User: The target is the ArpU family encoded transcriptional regulator.

Target sequence: MTKKLLTTAKHAERVLKNYRNFLKVAHLSDKPFSVHGQMLAEEIDRVIEELPGLEKAILVNQYQTRPKERQNRQQFCLDYDISAEDYNQLRNQALVNFAREYLGGVLLTMG

Starting nanobody, numbered sequentially along the chain: QVQLQESGGGLVQPGGSLRLSCAASGTDEIIPAMGWYRQAPGKERELVASIFGIGLLLYAESVEGRFTISRDNVKNTLYLQMNSLKPEDTAMYYCRDLVGGSWGQGTQVTVSS

In silico complex, binder last:
Amino acid sequence: MTKKLLTTAKHAERVLKNYRNFLKVAHLSDKPFSVHGQMLAEEIDRVIEELPGLEKAILVNQYQTRPKERQNRQQFCLDYDISAEDYNQLRNQALVNFAREYLGGVLLTMG
Amino acid sequence: QVQLQESGGGLVQPGGSLRLSCAASGTDEIIPAMGWYRQAPGKERELVASIFGIGLLLYAESVEGRFTISRDNVKNTLYLQMNSLKPEDTAMYYCRDLVGGSWGQGTQVTVSS
């Protein structure tokens, strides 16, 4: 994976790691912050829902599922009958694909 | 609807500092996500830094540690503090509303001996 794609995947992961924080803000804060948290979380939901099967499943498990309910990588790979190498490749693909769509591509280098 | 106006660009020597401002008008509300982009001659426009509503900050690798994005919600103004400037930072800098898609007109930063 190229250096630019690795950087793009990093940006996507940082946004996705905040998914549950966006949800907390959406439920607890007064306007305008509750609306902003809702909008940012809903855009994450929209983009993940459009990803192909295993890419979607990986991102749902790792970033949207509550921490106590997440499968670790080993258990996920057993359940989906994939190798750890396949998991890593699919996860990187999912992060890049997420970045291409999130907020109209804002996490990419513009051109 | 939302209008963005950049300012603060200029000519500076390597190692110098500049602070860019982006005033937002046409809305009373805090814009949920904003960013700074830059475009050097002959290159594509690239993301430099972004700020998401809860205080999530993202930086391009080339500027991390040297640039700081921030905003003043009272003035509805986005800032980019640029320290340790290099000739490679020479570009037109643009402010963007990341949700609505609006761009400012740009402010030129030139880093030259």

Advisor: All structures and binding changes here are computational predictions, not measurements.

User: The first mutant changes isoleucine 30 to arginine in CDR1. Ile30 rests against the target's Pro32 and His36, and its backbone hydrogen-bonds to that histidine. What happens?

Advisor: Predicted affinity is lower, and the mutant has no reliable bound arrangement. A long, charged side chain probably suits these target rings less well than a compact hydrocarbon.

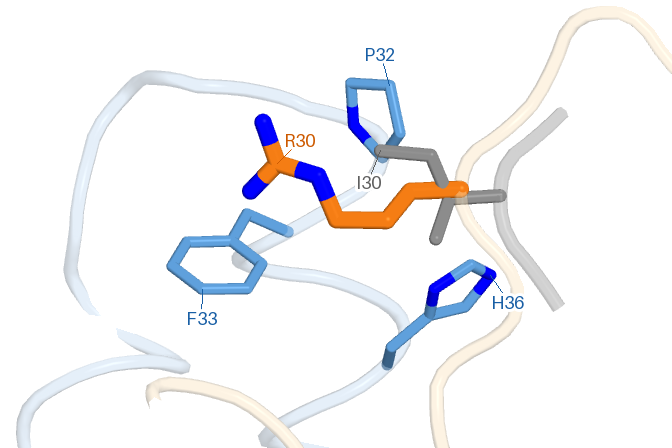
Isoleucine 30 to arginine by target Pro32, Phe33 and His36, with the old side chain gray, the new one orange and target residues blue. Each close-up shows one of several predicted models, with close polar atoms joined by dashes; the discussion ignores those that don't recur across predictions.

User: What about leucine 58 to glutamine in CDR2? The leucine lies against target Arg14.

Advisor: This is a poorer predicted binder, with an uncertain position on the target. Arginine has a greasy stem beneath its charged tip, which leucine may cover better than a polar amide can.

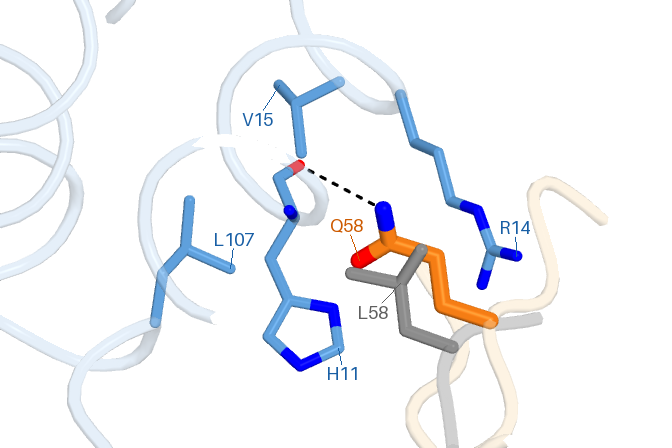
Leucine 58 to glutamine near target His11, Arg14, Val15 and Leu107.

User: Also in CDR2, Phe52 touches the target's Leu40, Leu103 and Leu107. How does phenylalanine 52 to arginine fare?

Advisor: It is predicted to impair binding severely, and no dependable complex emerges. The likely cost is losing a flat ring and pushing a charge among leucines. The starting design remains the running best.

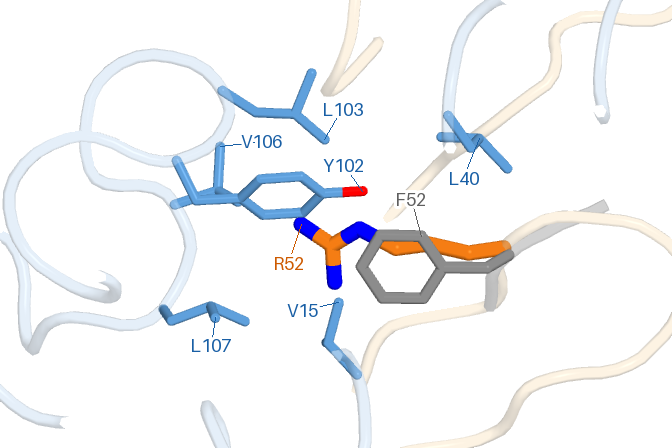
Phenylalanine 52 to arginine, overlaid on the starting pose, near target Leu40, Tyr102, Leu103 and Leu107.

User: One mutant combines proline 32 to alanine, leucine 56 to alanine and leucine 58 to tryptophan. The binder's Pro32 meets target His36 and Met39, Leu56 meets target Val15 and Asn18, and Leu58 meets target Arg14.

Advisor: Together they lower predicted affinity and leave the docking unclear. The alanines remove packing surface while tryptophan adds bulk, but their effects cannot be separated.

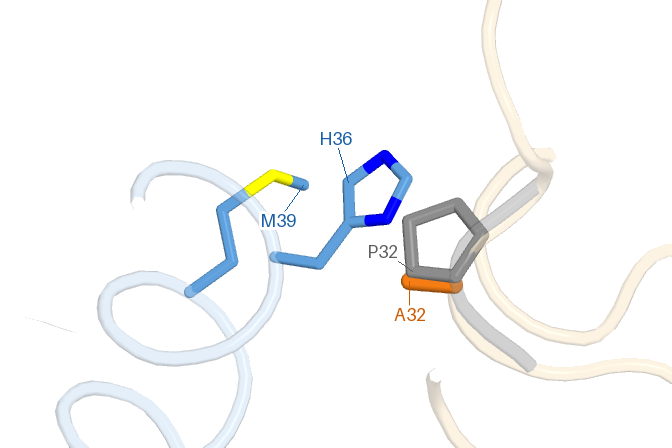
Proline 32 to alanine, overlaid on the starting pose, beside target His36 and Met39.

User: And isoleucine 54 to asparagine, where CDR2 touches target Val25?

Advisor: The result is a poorer predicted binder that cannot be placed with confidence. Valine offers an amide no hydrogen-bonding partner, so the edit plausibly gives up a hydrophobic contact for nothing.

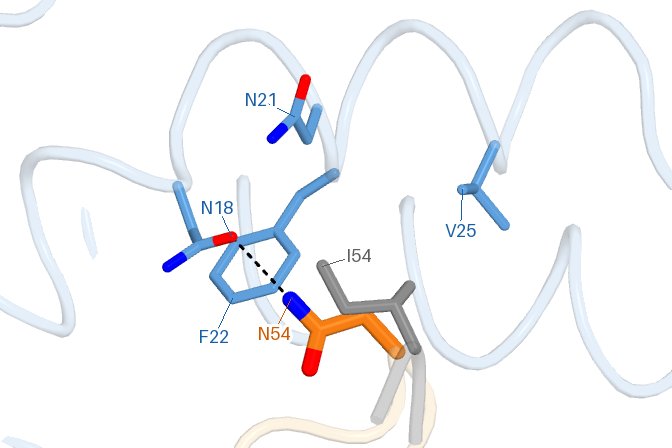
Isoleucine 54 to asparagine near target Asn18, Asn21, Phe22 and Val25.

User: Consider isoleucine 31 to valine, leucine 56 to tyrosine and leucine 57 to phenylalanine. Ile31 grazes target His36, Leu56 sits on target Val15 and Asn18, and the Leu57 backbone hydrogen-bonds to target Arg14.

Advisor: This set is predicted to impair binding, and its contacts are too uncertain to read. Adjacent aromatic rings might crowd CDR2, though no edit is tested alone.

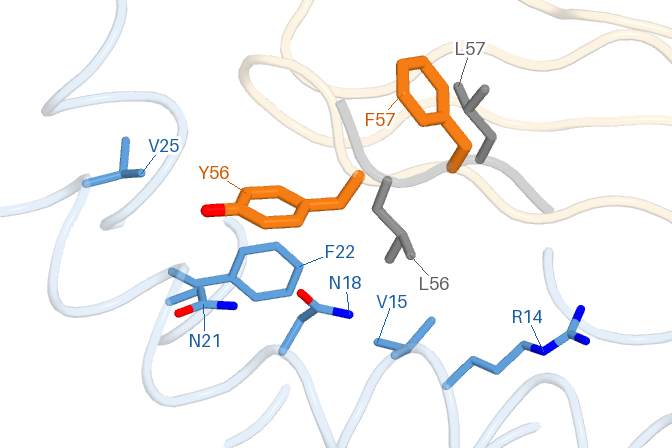
Leucine 56 to tyrosine and leucine 57 to phenylalanine near target Arg14, Val15 and Asn18.

User: What does phenylalanine 52 to valine do at the contact with target Leu40, Leu103 and Leu107?

Advisor: Predicted affinity is lower, with no well-defined complex. Being hydrophobic seems insufficient here, as valine probably lacks the reach and flat face of a ring.

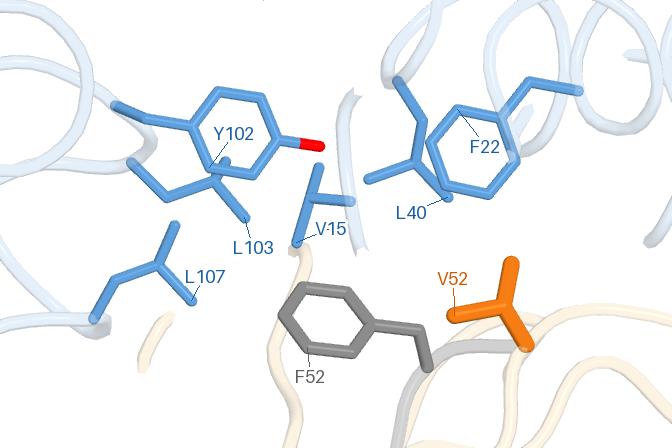
Phenylalanine 52 to valine near target Leu40, Tyr102, Leu103 and Leu107.

User: Suppose the edits are isoleucine 30 to proline, leucine 56 to methionine and leucine 57 to isoleucine. The old residues contact the target at Pro32 and His36, at Val15 and Asn18, and at Arg14, respectively.

Advisor: They make a poorer predicted binder whose placement is unresolved. All stay nonpolar, so shape or backbone strain may be responsible, but the cause cannot be pinned on one edit.

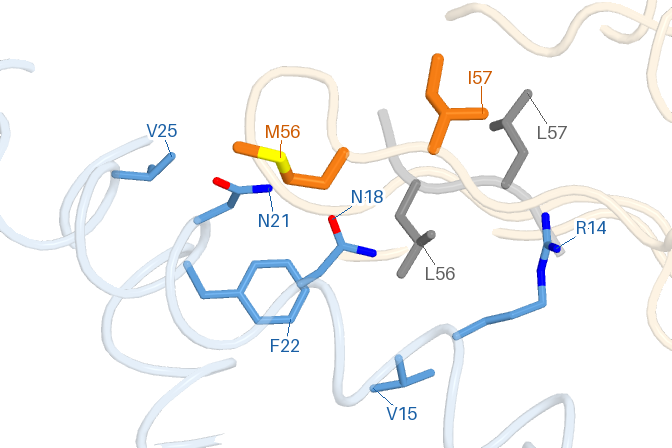
Leucine 56 to methionine and leucine 57 to isoleucine near target Arg14, Val15 and Asn18.

User: Gly55, in CDR2, has no consistent contact with the target. What comes of glycine 55 to serine?

Advisor: Predicted affinity is higher, and this mutant becomes the running best. Ser55 makes no lasting contact either, but others appear. The binder's Pro32 reaches target Leu40, and in the framework, Glu46 meets target Gly111 while Leu47 forms a backbone-to-backbone hydrogen bond with target Thr109. Serine is less flexible than glycine and may steady the loop, an indirect explanation that the contacts cannot confirm.

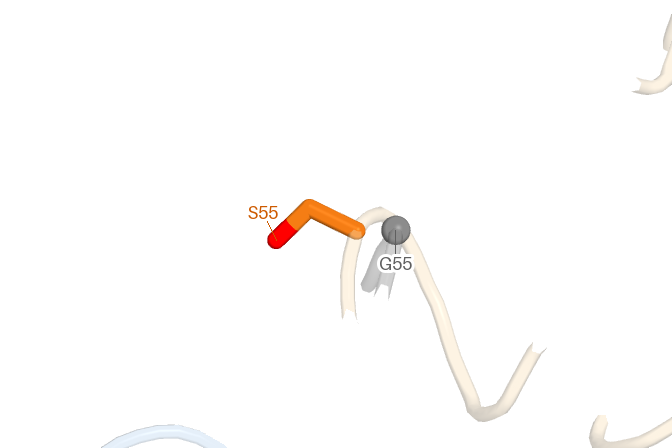
Glycine 55 to serine, with no target residue near enough to be drawn.

User: With Ser55 carried forward, Phe52 lies against target Tyr102 and Leu103. What about phenylalanine 52 to proline?

Advisor: Predicted affinity is much lower, and no credible docking is found. Proline removes the projecting aromatic ring and a backbone hydrogen-bond donor, so it may both leave a gap and distort CDR2.

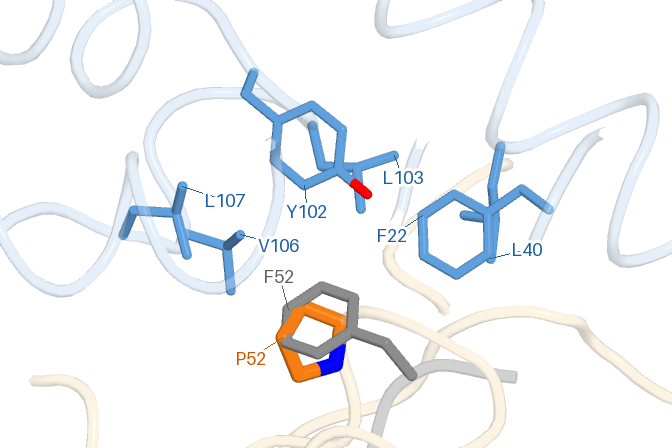
Phenylalanine 52 to proline near target Leu40, Tyr102 and Leu103.

User: Take isoleucine 30 to tryptophan, proline 32 to isoleucine and leucine 58 to phenylalanine. Ile30 touches target Pro32 and His36, the binder's Pro32 touches target His36, Met39 and Leu40, and Leu58 touches target Arg14.

Advisor: That is a far poorer predicted binder, without a trustworthy bound structure. Every edit adds bulk at an existing contact, so crowding is plausible, though where is unknown.

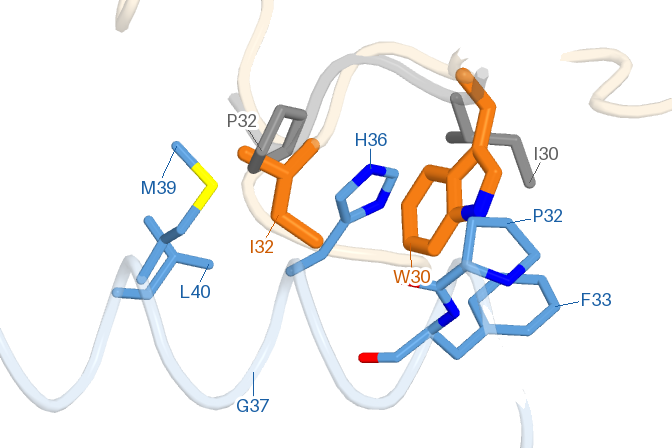
Isoleucine 30 to tryptophan and proline 32 to isoleucine, overlaid on the running best's pose, near target Pro32, His36, Met39 and Leu40.

User: How about proline 32 to valine, isoleucine 54 to valine and glycine 100 to aspartate? The proline contacts target His36, Met39 and Leu40, Ile54 contacts target Val25 and Phe33, and Gly100 in CDR3 has no regular partner.

Advisor: The combination is predicted to impair binding greatly, and the binding geometry is uncertain. It frees a constrained backbone, shortens a hydrophobic side chain and adds a charge, any of which might contribute.

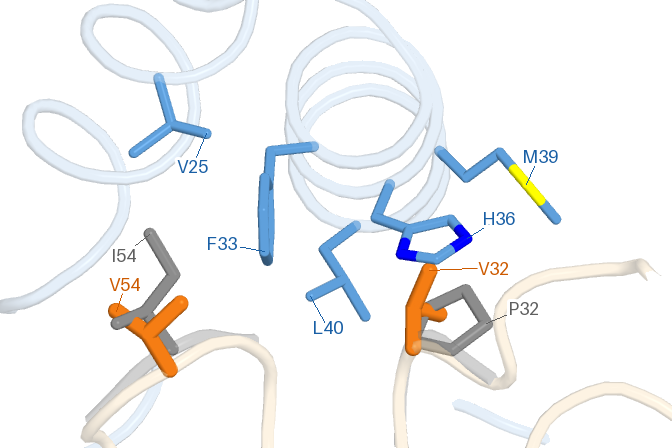
Proline 32 to valine and isoleucine 54 to valine, overlaid on the running best's pose, near target Val25, Phe33, His36 and Met39.

User: Within CDR2, what of serine 50 to proline, phenylalanine 52 to proline and tyrosine 59 to asparagine? Ser50 brushes target Met110, Phe52 rests on target Tyr102 and Leu103, and Tyr59 lightly meets target His11 and Met110.

Advisor: Predicted affinity is far lower, with no settled placement. Pro52 alone already brings a large loss, so this says little about the other edits.

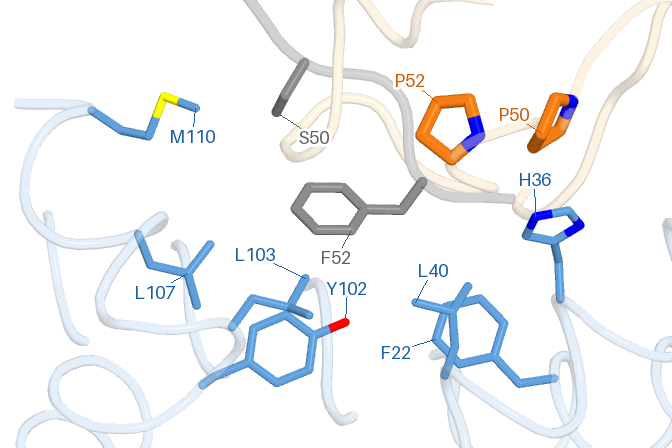
Phenylalanine 52 to proline and serine 50 to proline near target Tyr102, Leu103 and Met110.

User: In the running best, Leu57 has no persistent target contact. What does leucine 57 to glutamate do?

Advisor: It is predicted to improve binding and joins Ser55 in the running best. Glu57 has no stable partner either, so contacts do not explain the gain. An acid may suit an exposed position, or the general neighborhood of target Arg14, but no salt bridge is seen.

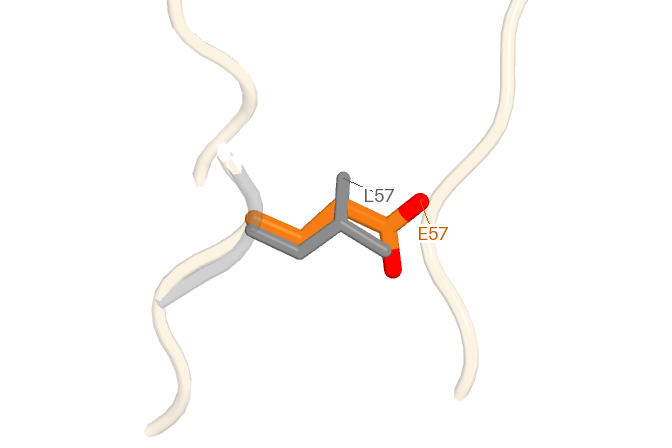
Leucine 57 to glutamate, with no target residue within drawing range.

User: On that background come isoleucine 30 to leucine, alanine 33 to phenylalanine and leucine 98 to alanine. Ile30 still meets target Pro32 and His36, Ala33 skims target Leu103, and Leu98 in CDR3 leans on target Val106.

Advisor: This mutant is a much poorer predicted binder, and its interface is undetermined. Phe33 on the binder may not fit, or Ala98 may leave target Val106 uncovered, but no edit is isolated.

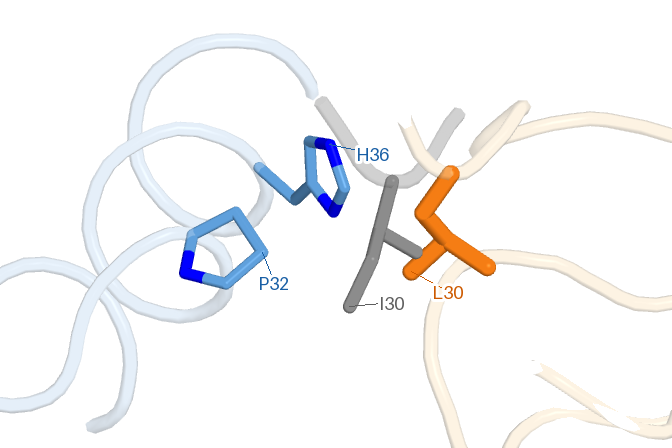
Isoleucine 30 to leucine beside target Pro32 and His36.

User: Leu58 now touches both Arg14 and Met110 of the target. What about leucine 58 to valine?

Advisor: Predicted affinity is sharply lower, and no convincing complex forms. Valine is probably too short to bridge those residues. Taken with the glutamine mutant, this suggests that both length and nonpolar character matter.

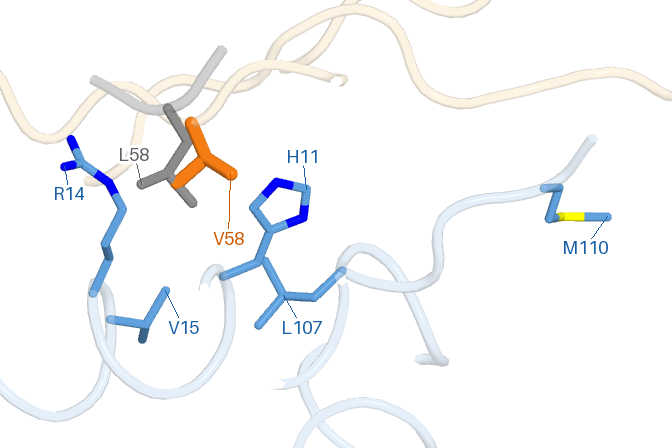
Leucine 58 to valine near target Arg14, Val15, Leu107 and Met110.

User: And proline 32 to valine by itself? The binder's proline currently sits against target His36 and Met39.

Advisor: It is predicted to impair binding heavily. Val32 keeps those contacts and also reaches target Leu40, yet the Ile30 backbone loses its hydrogen bond to target His36, and Ile54 leaves target Val25. Proline probably holds CDR1 in a shape that supports the wider interface, which an added local contact cannot replace.

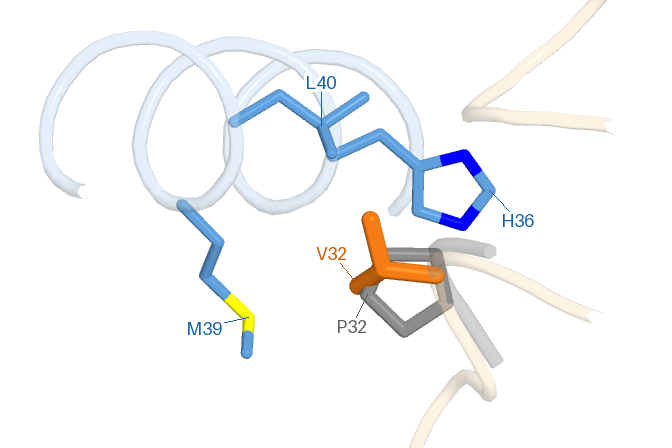
Proline 32 to valine beside target His36, Met39 and Leu40.

User: With Glu57 present, how do proline 32 to valine, isoleucine 54 to valine and glycine 100 to aspartate fare? The proline touches target His36 and Met39, Ile54 touches target Val25 and Phe33, and Gly100 has no firm contact.

Advisor: Again predicted affinity is much lower, and the docking is unreliable. Val32 alone could account for that, leaving the other edits unjudged.

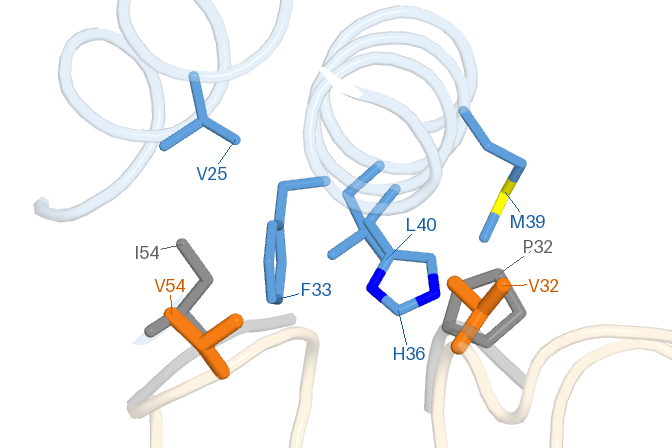
Proline 32 to valine and isoleucine 54 to valine, overlaid on the running best's pose, near target Val25, Phe33, His36 and Leu40.

User: Another mutant has isoleucine 30 to leucine, phenylalanine 52 to histidine and isoleucine 54 to leucine. Ile30 contacts target Pro32 and His36, with a backbone hydrogen bond to the latter. Phe52 contacts target Leu40, Tyr102 and Leu103, and Ile54 contacts target Val25 and Phe33.

Advisor: This is a far better predicted binder and becomes the running best. Leu30 loses the hydrogen bond but adds target Phe33 to its packing. His52 gives up the leucines, instead lying against target Tyr102 and hydrogen-bonding to it. Leu54 keeps the same partners, and framework Ala60 gains target Met110.

Unlike arginine, valine or proline, histidine retains a flat aromatic ring, and its polar nitrogens may suit the tyrosine. Still, no single edit can take the credit, and Leu30 also appears in a much poorer predicted binder.

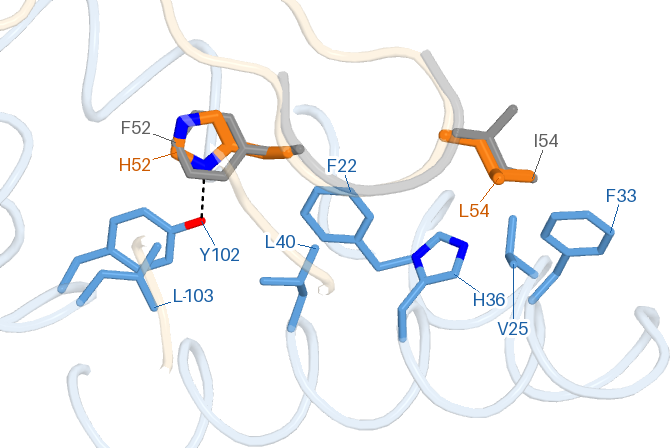
Phenylalanine 52 to histidine and isoleucine 54 to leucine near target Val25, Phe33 and Tyr102.

User: Which design is best overall?

Advisor: That one, carrying Leu30, His52, Leu54, Ser55 and Glu57. Its predicted affinity is far higher than the starting design's, and its interface is modelled with confidence.

Final sequence: QVQLQESGGGLVQPGGSLRLSCAASGTDELIPAMGWYRQAPGKERELVASIHGLSLELYAESVEGRFTISRDNVKNTLYLQMNSLKPEDTAMYYCRDLVGGSWGQGTQVTVSS

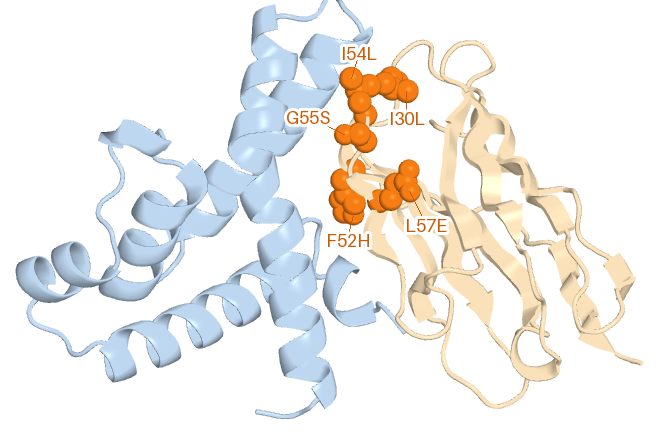
The whole final complex, with the target pale blue, the binder pale orange and side chains that differ from the start as orange spheres.

User: So what does this target want from a binder?

Advisor: The predictions favor closely fitted, medium-sized nonpolar side chains. In CDR1, that means Leu30 against target Pro32, Phe33 and His36, and a rigid proline at 32 against target His36, Met39 and Leu40. In CDR2, they favor Leu54 on target Val25 and Phe33, Leu58 between target Arg14 and Met110, and an aromatic ring at 52, with histidine bonding to target Tyr102 in the best design. Serine at 55 and glutamate at 57 are favored without direct side-chain contacts.

Other modelled contacts are not tested singly. Leu56 covers target Arg14, Val15 and Asn18, while Leu98 and Val99 meet target Val106 and Met39. Framework Tyr37, Glu46, Leu47 and Ala60 hold the target's tail from Thr109 to Gly111.

The predictions disfavor arginine at 30, polar amides at 54 or 58, shortening Leu58, replacing the proline at 32 and losing the aromatic ring at 52.